The target is a phage tail assembly protein from Yersinia, or possibly one domain of it. The site we are looking at is a largely hydrophobic helical surface, bordered by more polar loops.

Here is the target: MTKENENIVTLESPVKRGGQEVASITLIKPNAGTLRGVSLAAVANSEVDALIKVLPRMTYPSLTEQEVAALELPDLVALAGKVVGFLSPNSVQ

And here is the starting design, an 82-residue helical minibinder: SYLRQVESIERRTRRLLRIARDPEIRYHLRKLLREVLEVKRFIKRKGGNMSKEDAKAVREALITQNAAPNILRQFHEKKANQ

Predicted structure:
């Protein structure tokens, strides 16, 4: 239940890149550029199309939109949780 | 309160389980429900004795769990339209 590193997500289904796997994704705090062209409300409500656009801008190693769209559901949920966590300063004390 | 938040997520998850037909989506909804209920039991067990570390873990879990029903609903809708 308890995680000790809040900004890292370990993917249950690692992303394959030319014979390598990316399993550990660091979430980067968003700024205005991260959200350019994307509705803040859509991101806050975990709309999948919005997540596909913002996660490439908030992940290290950076995921592509194609990679985000192909994520298994548990991995997308875990990443979405981190994104929403950055957008909710009063819910994180 | 944390209890109200987890109960809201529980209700949304159960509501989706009543209507979802896709086996994959139902599997993820049932898994989510189990995880939500674990957090709910933890909150009830701790009551007023929740440490700052416990509260942080609960907040992190609830943020993730709160995102899950809407994502699963969107994927369920996409599968229904295929």
């Amino acid at each position: 239940m308890t995680k000790e590193n809040e900004n890292i997500v370990t993917l249950e289904s690692p992303v394959k890149r030319g014979g390598q796997e990316v399993a550990s994704i660091t979430l980067i705090k968003p700024n205005a550029g991260t959200l350019r062209g994307v509705s803040l409300a859509a991101v806050a409500n975990s709309e999948v199309d919005a997540l596909i656009k913002v996660l490439p801008r908030m992940t290290y190693p950076s995921l592509t939109e194609q990679e985000v769209a192909a994520l298994e559901l548990p991995d997308l949920v875990a990443l979405a949780g981190k994104v929403v966590g950055f957008l909710s300063p009063n819910s994180v004390q | 309160s944390y209890l109200r938040q987890v109960e809201s997520i529980e209700r949304r998850t159960r509501r989706l389980l009543r209507i979802a037909r896709d086996p994959e989506i139902r599997y993820h909804l049932r898994k989510l429900l189990r995880e939500v209920l674990e957090v709910k039991r933890f909150i009830k067990r701790k009551g007023g004795n929740m440490s700052k570390e416990d509260a942080k873990a609960v907040r992190e879990a609830l943020i993730t769990q709160n995102a899950a029903p809407n994502i699963l609903r969107q994927f369920h809708e996409k599968k229904a339209n295929q």

Changes are made only to the binder, each time to the best design so far, which we call the running best. Every structure and every effect on binding comes from computation, with nothing measured in the laboratory.

## Variant 1: F75A

We begin on the binder's third helix, where F75 rests against the target's V48, L73 and L76. It seems that F75A, when placed in the starting design, is highly favorable to predicted binding.

The alanine keeps only the contact with L73, and binder K56 stops packing against target E6. Lost contacts hardly explain a gain, but perhaps the ring crowds the interface and a methyl group lets the helix settle. We carry F75A forward.

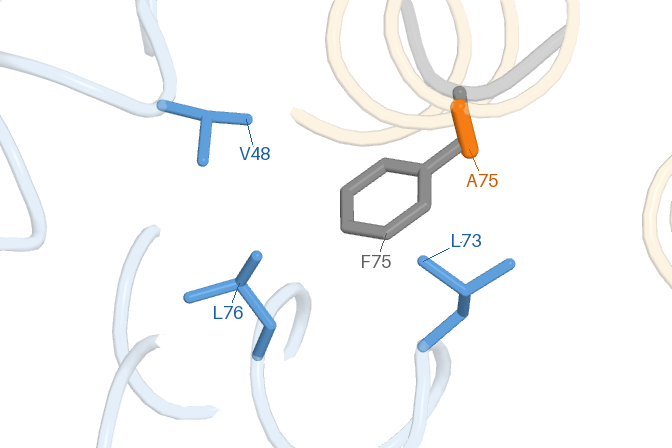
F75A beside target V48, L73 and L76, with the old side chain in gray, the new one in orange and target residues in blue. Only one of the repeated predictions is pictured each time, with dashes for its possible hydrogen bonds; only those that persist from model to model count as bonds in the text.

## Variant 2: A68L

On the same helix, A68 lies against target V77. Carrying A68L, the binder is predicted to bind far worse than the running best.

It can no longer be placed reliably on the target. Leucine suits valine chemically, so the likely trouble is a lack of room.

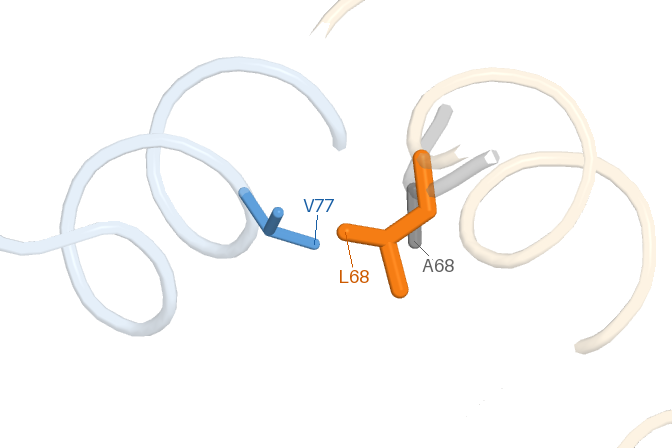
A68L next to target V77.

## Variant 3: I63H and A68R

Binder I63, also on helix 3, covers target G81, V84 and G85, while A68 meets V77. Modelled binding after I63H and A68R is far worse than that of the running best.

No dependable arrangement of the complex emerges. Both changes bring polar groups to a nonpolar surface, and either could be responsible.

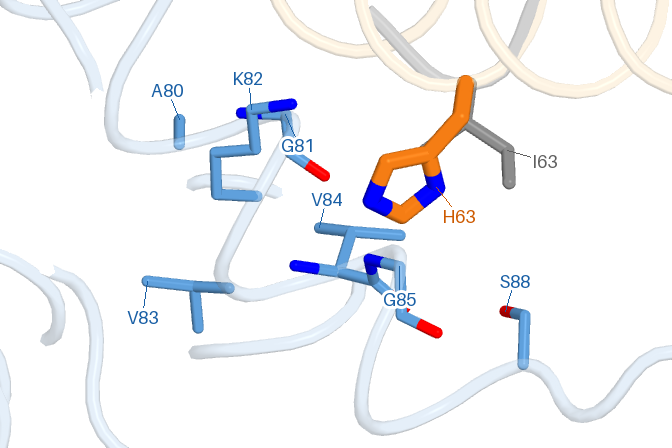
I63H, laid onto the earlier design's pose, near target G81, V84 and G85.

## Variant 4: I71N

Now we change I71, a helix 3 residue nestled among target S46, L51, L76 and V77, to asparagine. The predicted outcome for binding is a steep decline.

The binder's position becomes uncertain. An amide in this hydrophobic patch would probably give up water without finding enough hydrogen bonds in return.

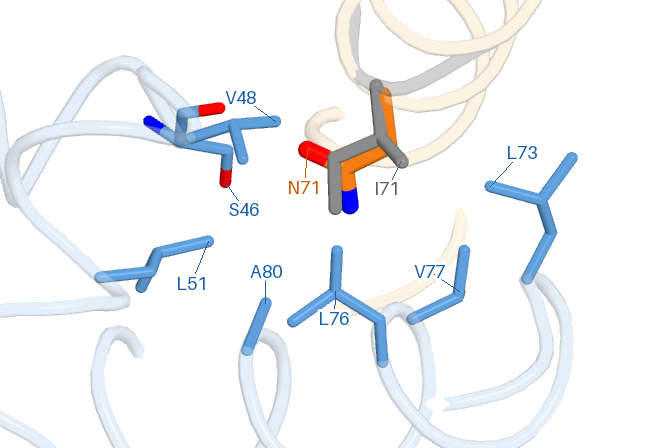
I71N, overlaid on the earlier design's pose, among target residues including S46, L51, L76 and V77.

## Variant 5: E24T

Over on helix 2, binder E24 sits near target E72, another negative charge. It seems that E24T, when placed in the running best, is unfavorable to computed binding.

The threonine makes no lasting contact with the target. You might expect relief from repulsion to help, and the contacts do not explain why the change hurts. E24 stays.

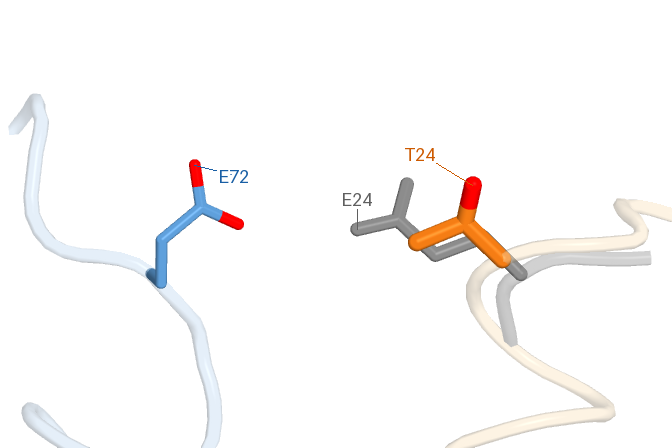
E24T beside target E72.

## Variant 6: H28Y

One turn along, binder H28 leans on target L73 and P74. Carrying H28Y, the binder is expected to bind better than the running best.

Tyrosine has the same partners. Its larger, less polar ring plausibly covers them better, and aromatic rings often pair well with proline. H28Y joins F75A in the running best.

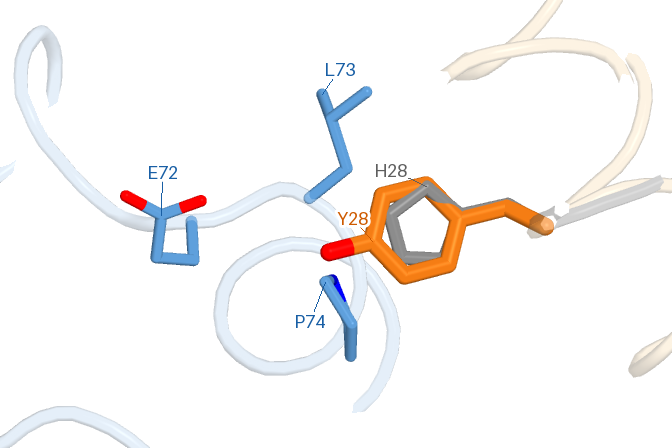
H28Y with target E72, L73 and P74.

## Variant 7: Y2F and P69A

Neither Y2, on helix 1, nor P69, on helix 3, is in steady contact with the target. Predicted binding after Y2F and P69A is better than that of the running best.

The new residues also stay off the target, but binder N70 now packs against target N45, while binder L72 eases away from target L73. Proline disrupts a helix's backbone hydrogen bonds, so alanine may make the binding helix more regular, though we cannot separate its effect from that of Y2F. Both changes are kept.

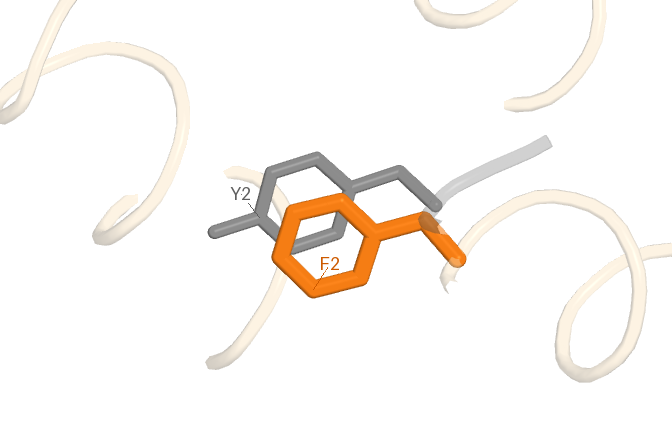
Y2F, with no target residue near enough to be drawn.

## Variant 8: I71W

We next change binder I71, which at this point touches target S46, L76 and V77, to tryptophan. The computed outcome for binding is a large decline.

There is no trustworthy bound structure to inspect. Tryptophan is hydrophobic too, which suggests that the position cares about size and shape as well.

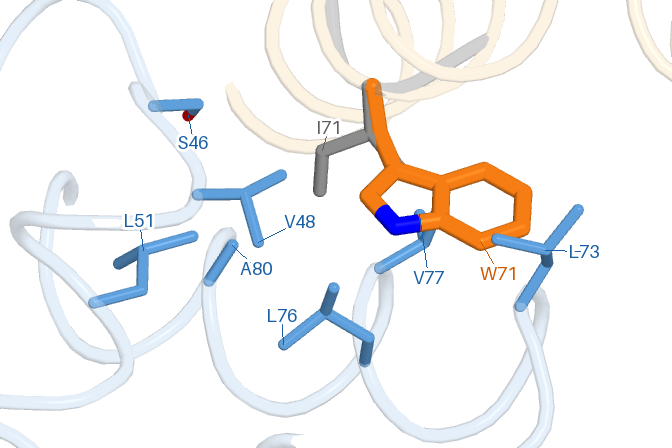
I71W, superimposed on the earlier design's pose, with target S46, L76, V77 and their neighbors.

## Variant 9: R59Y

Binder R59, on helix 3, only grazes the target loop at S88, P89 and N90. It seems that R59Y, when placed in the running best, is inconsequential for predicted binding.

The tyrosine hydrogen-bonds to target S88 and lies against V92, while binder I63 loses touch with target G85. These effects may cancel, or contacts with this loop may be worth little. We keep R59.

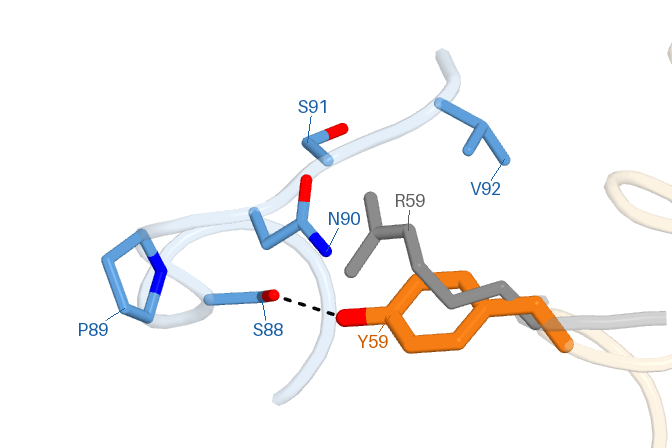
R59Y along the target loop from S88 to V92.

## Variant 10: D54E and A68G

Both positions are on helix 3, where D54 has no regular target partner and A68 meets target V77. Carrying D54E and A68G, the binder is predicted to bind much like the running best.

E54 finds no partner either, and G68 just brushes V77. Unless the changes offset each other, position 68 appears to tolerate shrinking far better than growing. Neither change is adopted.

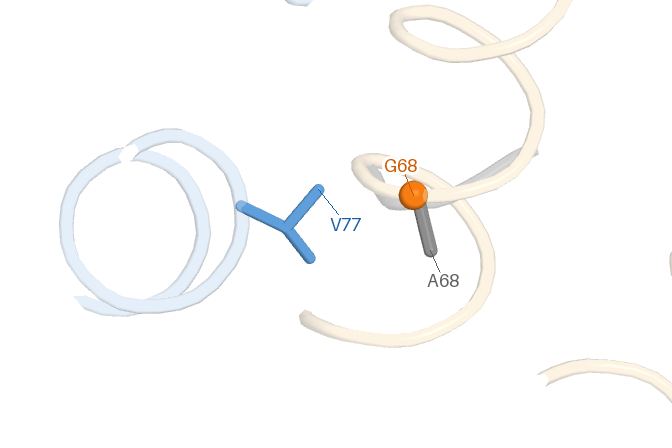
A68G opposite target V77.

## Variant 11: Q74K

Binder Q74, on helix 3, hydrogen-bonds to the backbone of target S46 and V48, and rests against E47 and V48. Computed binding after Q74K is far worse than that of the running best.

Lysine retains only the packing with V48, and binder I63 loses target G85. The missing hydrogen bonds are the likely cause. Glutamine's amide can both donate and accept, whereas lysine only donates, and the negative charge of nearby E47 apparently does not compensate.

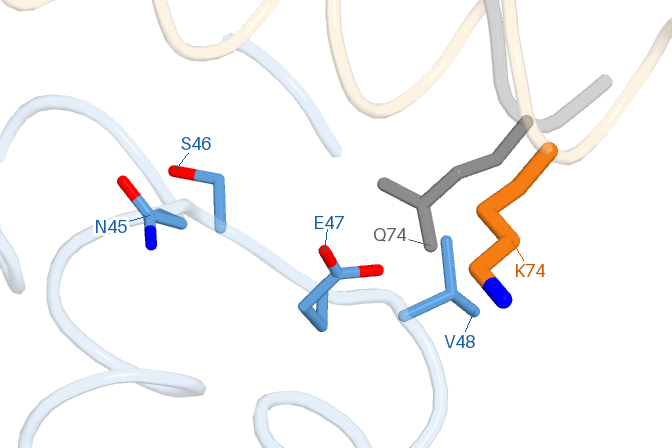
Q74K facing target N45, S46, E47 and V48.

## Variant 12: N70G and L72F

On helix 3, N70 touches target N45 and hydrogen-bonds to its backbone, while L72 skims target L73. We make the changes N70G and L72F together, and the predicted outcome for binding is essentially no change.

Glycine gives up the hold on N45, while phenylalanine settles against target L73 and V77. A gain may be balancing a loss, or both may be minor. The running best stands.

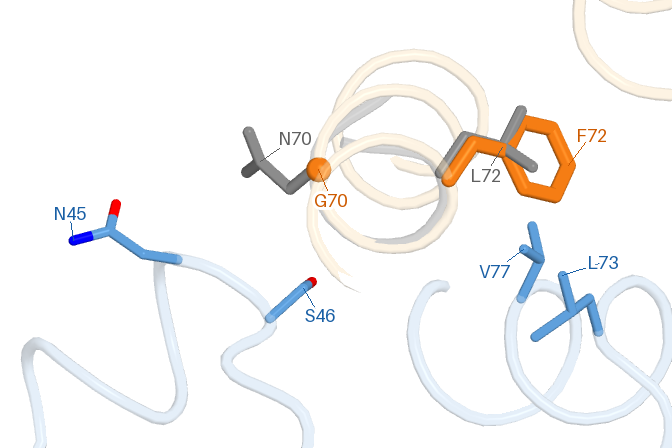
L72F and N70G with target N45, S46, L73 and V77.

## Variant 13: R59N

We return to binder R59 and its light contact with target S88, P89 and N90. It seems that R59N, when placed in the running best, makes little difference to modelled binding.

Asparagine only just reaches target S91. With arginine, tyrosine and asparagine faring alike, this position probably contributes little. The change is not kept.

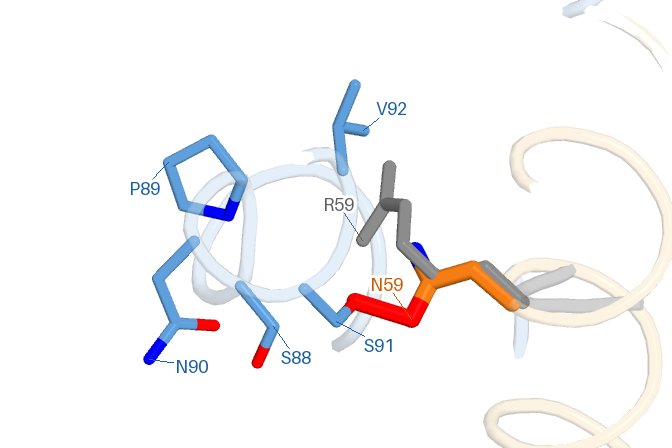
R59N beside target residues S88 through V92.

## Variant 14: R59I and A67D

While R59 skirts that loop, binder A67, further along helix 3, lightly touches target S46, A80 and G81. Carrying R59I and A67D, the binder is expected to bind far worse than the running best.

The modelled complex is too uncertain to read contacts from. Given the tolerance at position 59, suspicion falls on the aspartate, which could bury a charge in a tight space, but this pair cannot prove it.

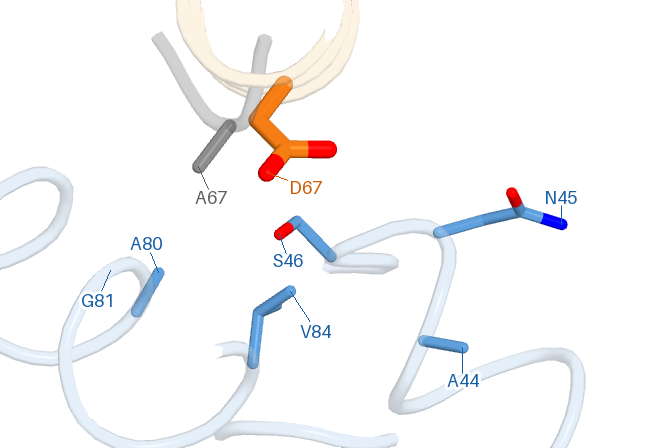
A67D among target residues including S46, A80 and G81.

## Variant 15: A67W

Here binder A67, just within reach of target S46, A80 and G81, is changed alone. Predicted binding after A67W is far worse than that of the running best.

The binder finds no convincing placement. Small residues such as the target's A80 and G81 let helices approach closely, and a tryptophan would probably wedge them apart.

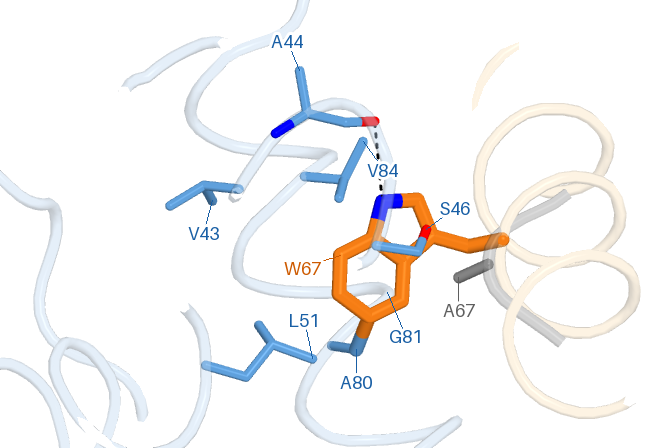
A67W with target S46, L51, A80, G81 and V84 among its neighbors.

## Variant 16: A67I and Q74Y

Binder A67 faces target S46, A80 and G81, and binder Q74 bonds to the backbone of S46 and V48. We make the changes A67I and Q74Y, and the modelled outcome for binding is a sharp decline.

The bound geometry is left in doubt. Isoleucine may crowd the gap, and tyrosine is unlikely to reproduce the amide's hydrogen bonds, but we cannot divide the blame.

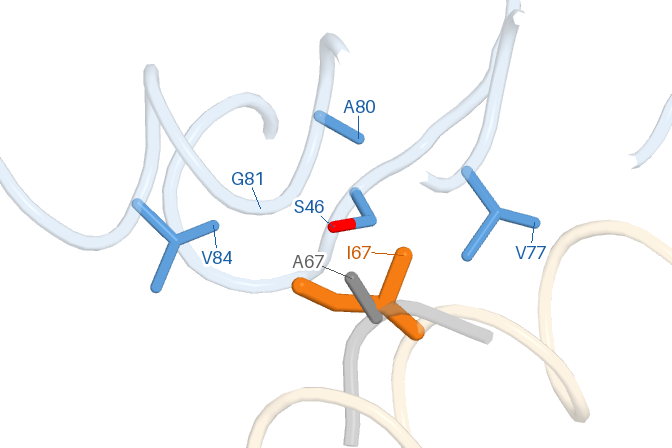
A67I near target S46, V77, A80, G81 and V84.

## Variant 17: I71T

Consider binder I71 again, against target S46, L76 and V77. It seems that I71T, when placed in the running best, is strongly unfavorable to predicted binding.

No reliable complex results. Threonine is branched like isoleucine, but it is shorter and carries a hydroxyl, so it probably covers the hydrophobic patch poorly.

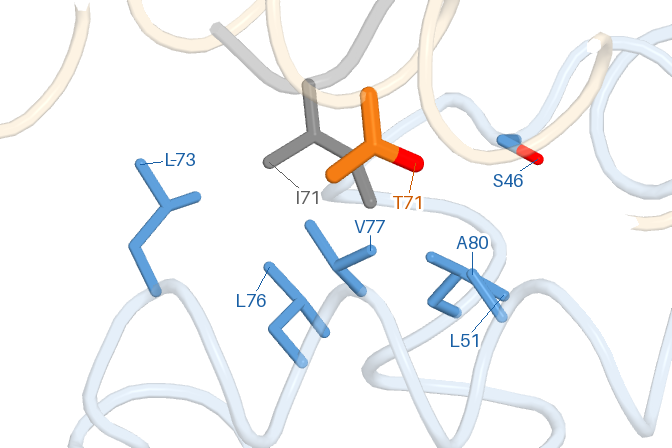
I71T with target S46, L51, L73, L76, V77 and A80.

## What this target wants

The best design overall carries Y2F, H28Y, P69A and F75A, and is predicted to bind far better than the starting design, with a confidently modelled interface.

Here is its sequence: SFLRQVESIERRTRRLLRIARDPEIRYYLRKLLREVLEVKRFIKRKGGNMSKEDAKAVREALITQNAAANILRQAHEKKANQ

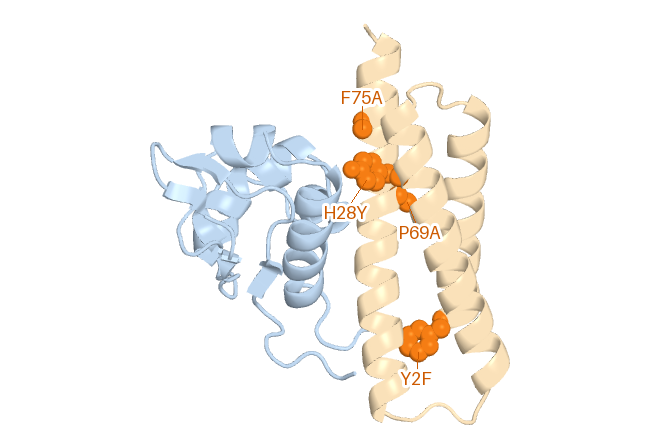
The whole final complex, with the target in pale blue, the binder in pale orange and the side chains that differ from the start as orange spheres.

The predictions favor a binder whose third helix lies close along the target's helix from L73 to G85. The clearest anchors are binder I71 and Q74. Position 71 calls for a medium-sized hydrophobic side chain against target L76 and V77, with isoleucine far ahead of asparagine, threonine and tryptophan. Position 74 favors glutamine, whose amide bonds to the target backbone at S46 and V48. Binder I63 adds hydrophobic cover over target G81, V84 and G85, and binder N70 bonds to target N45, though neither is tested alone.

Around those anchors, the predictions favor small side chains: alanine at binder positions 67, 68 and 75. On helix 2 they prefer tyrosine at 28, against target L73 and P74, and glutamate over threonine at 24, despite the like charge nearby. Away from the interface they favor F2 and A69, taken together, while position 59 accepts quite different residues.

What the predictions advise against is bulk where the helices come close, polar groups on the hydrophobic patch, and giving up the backbone hydrogen bonds made by Q74.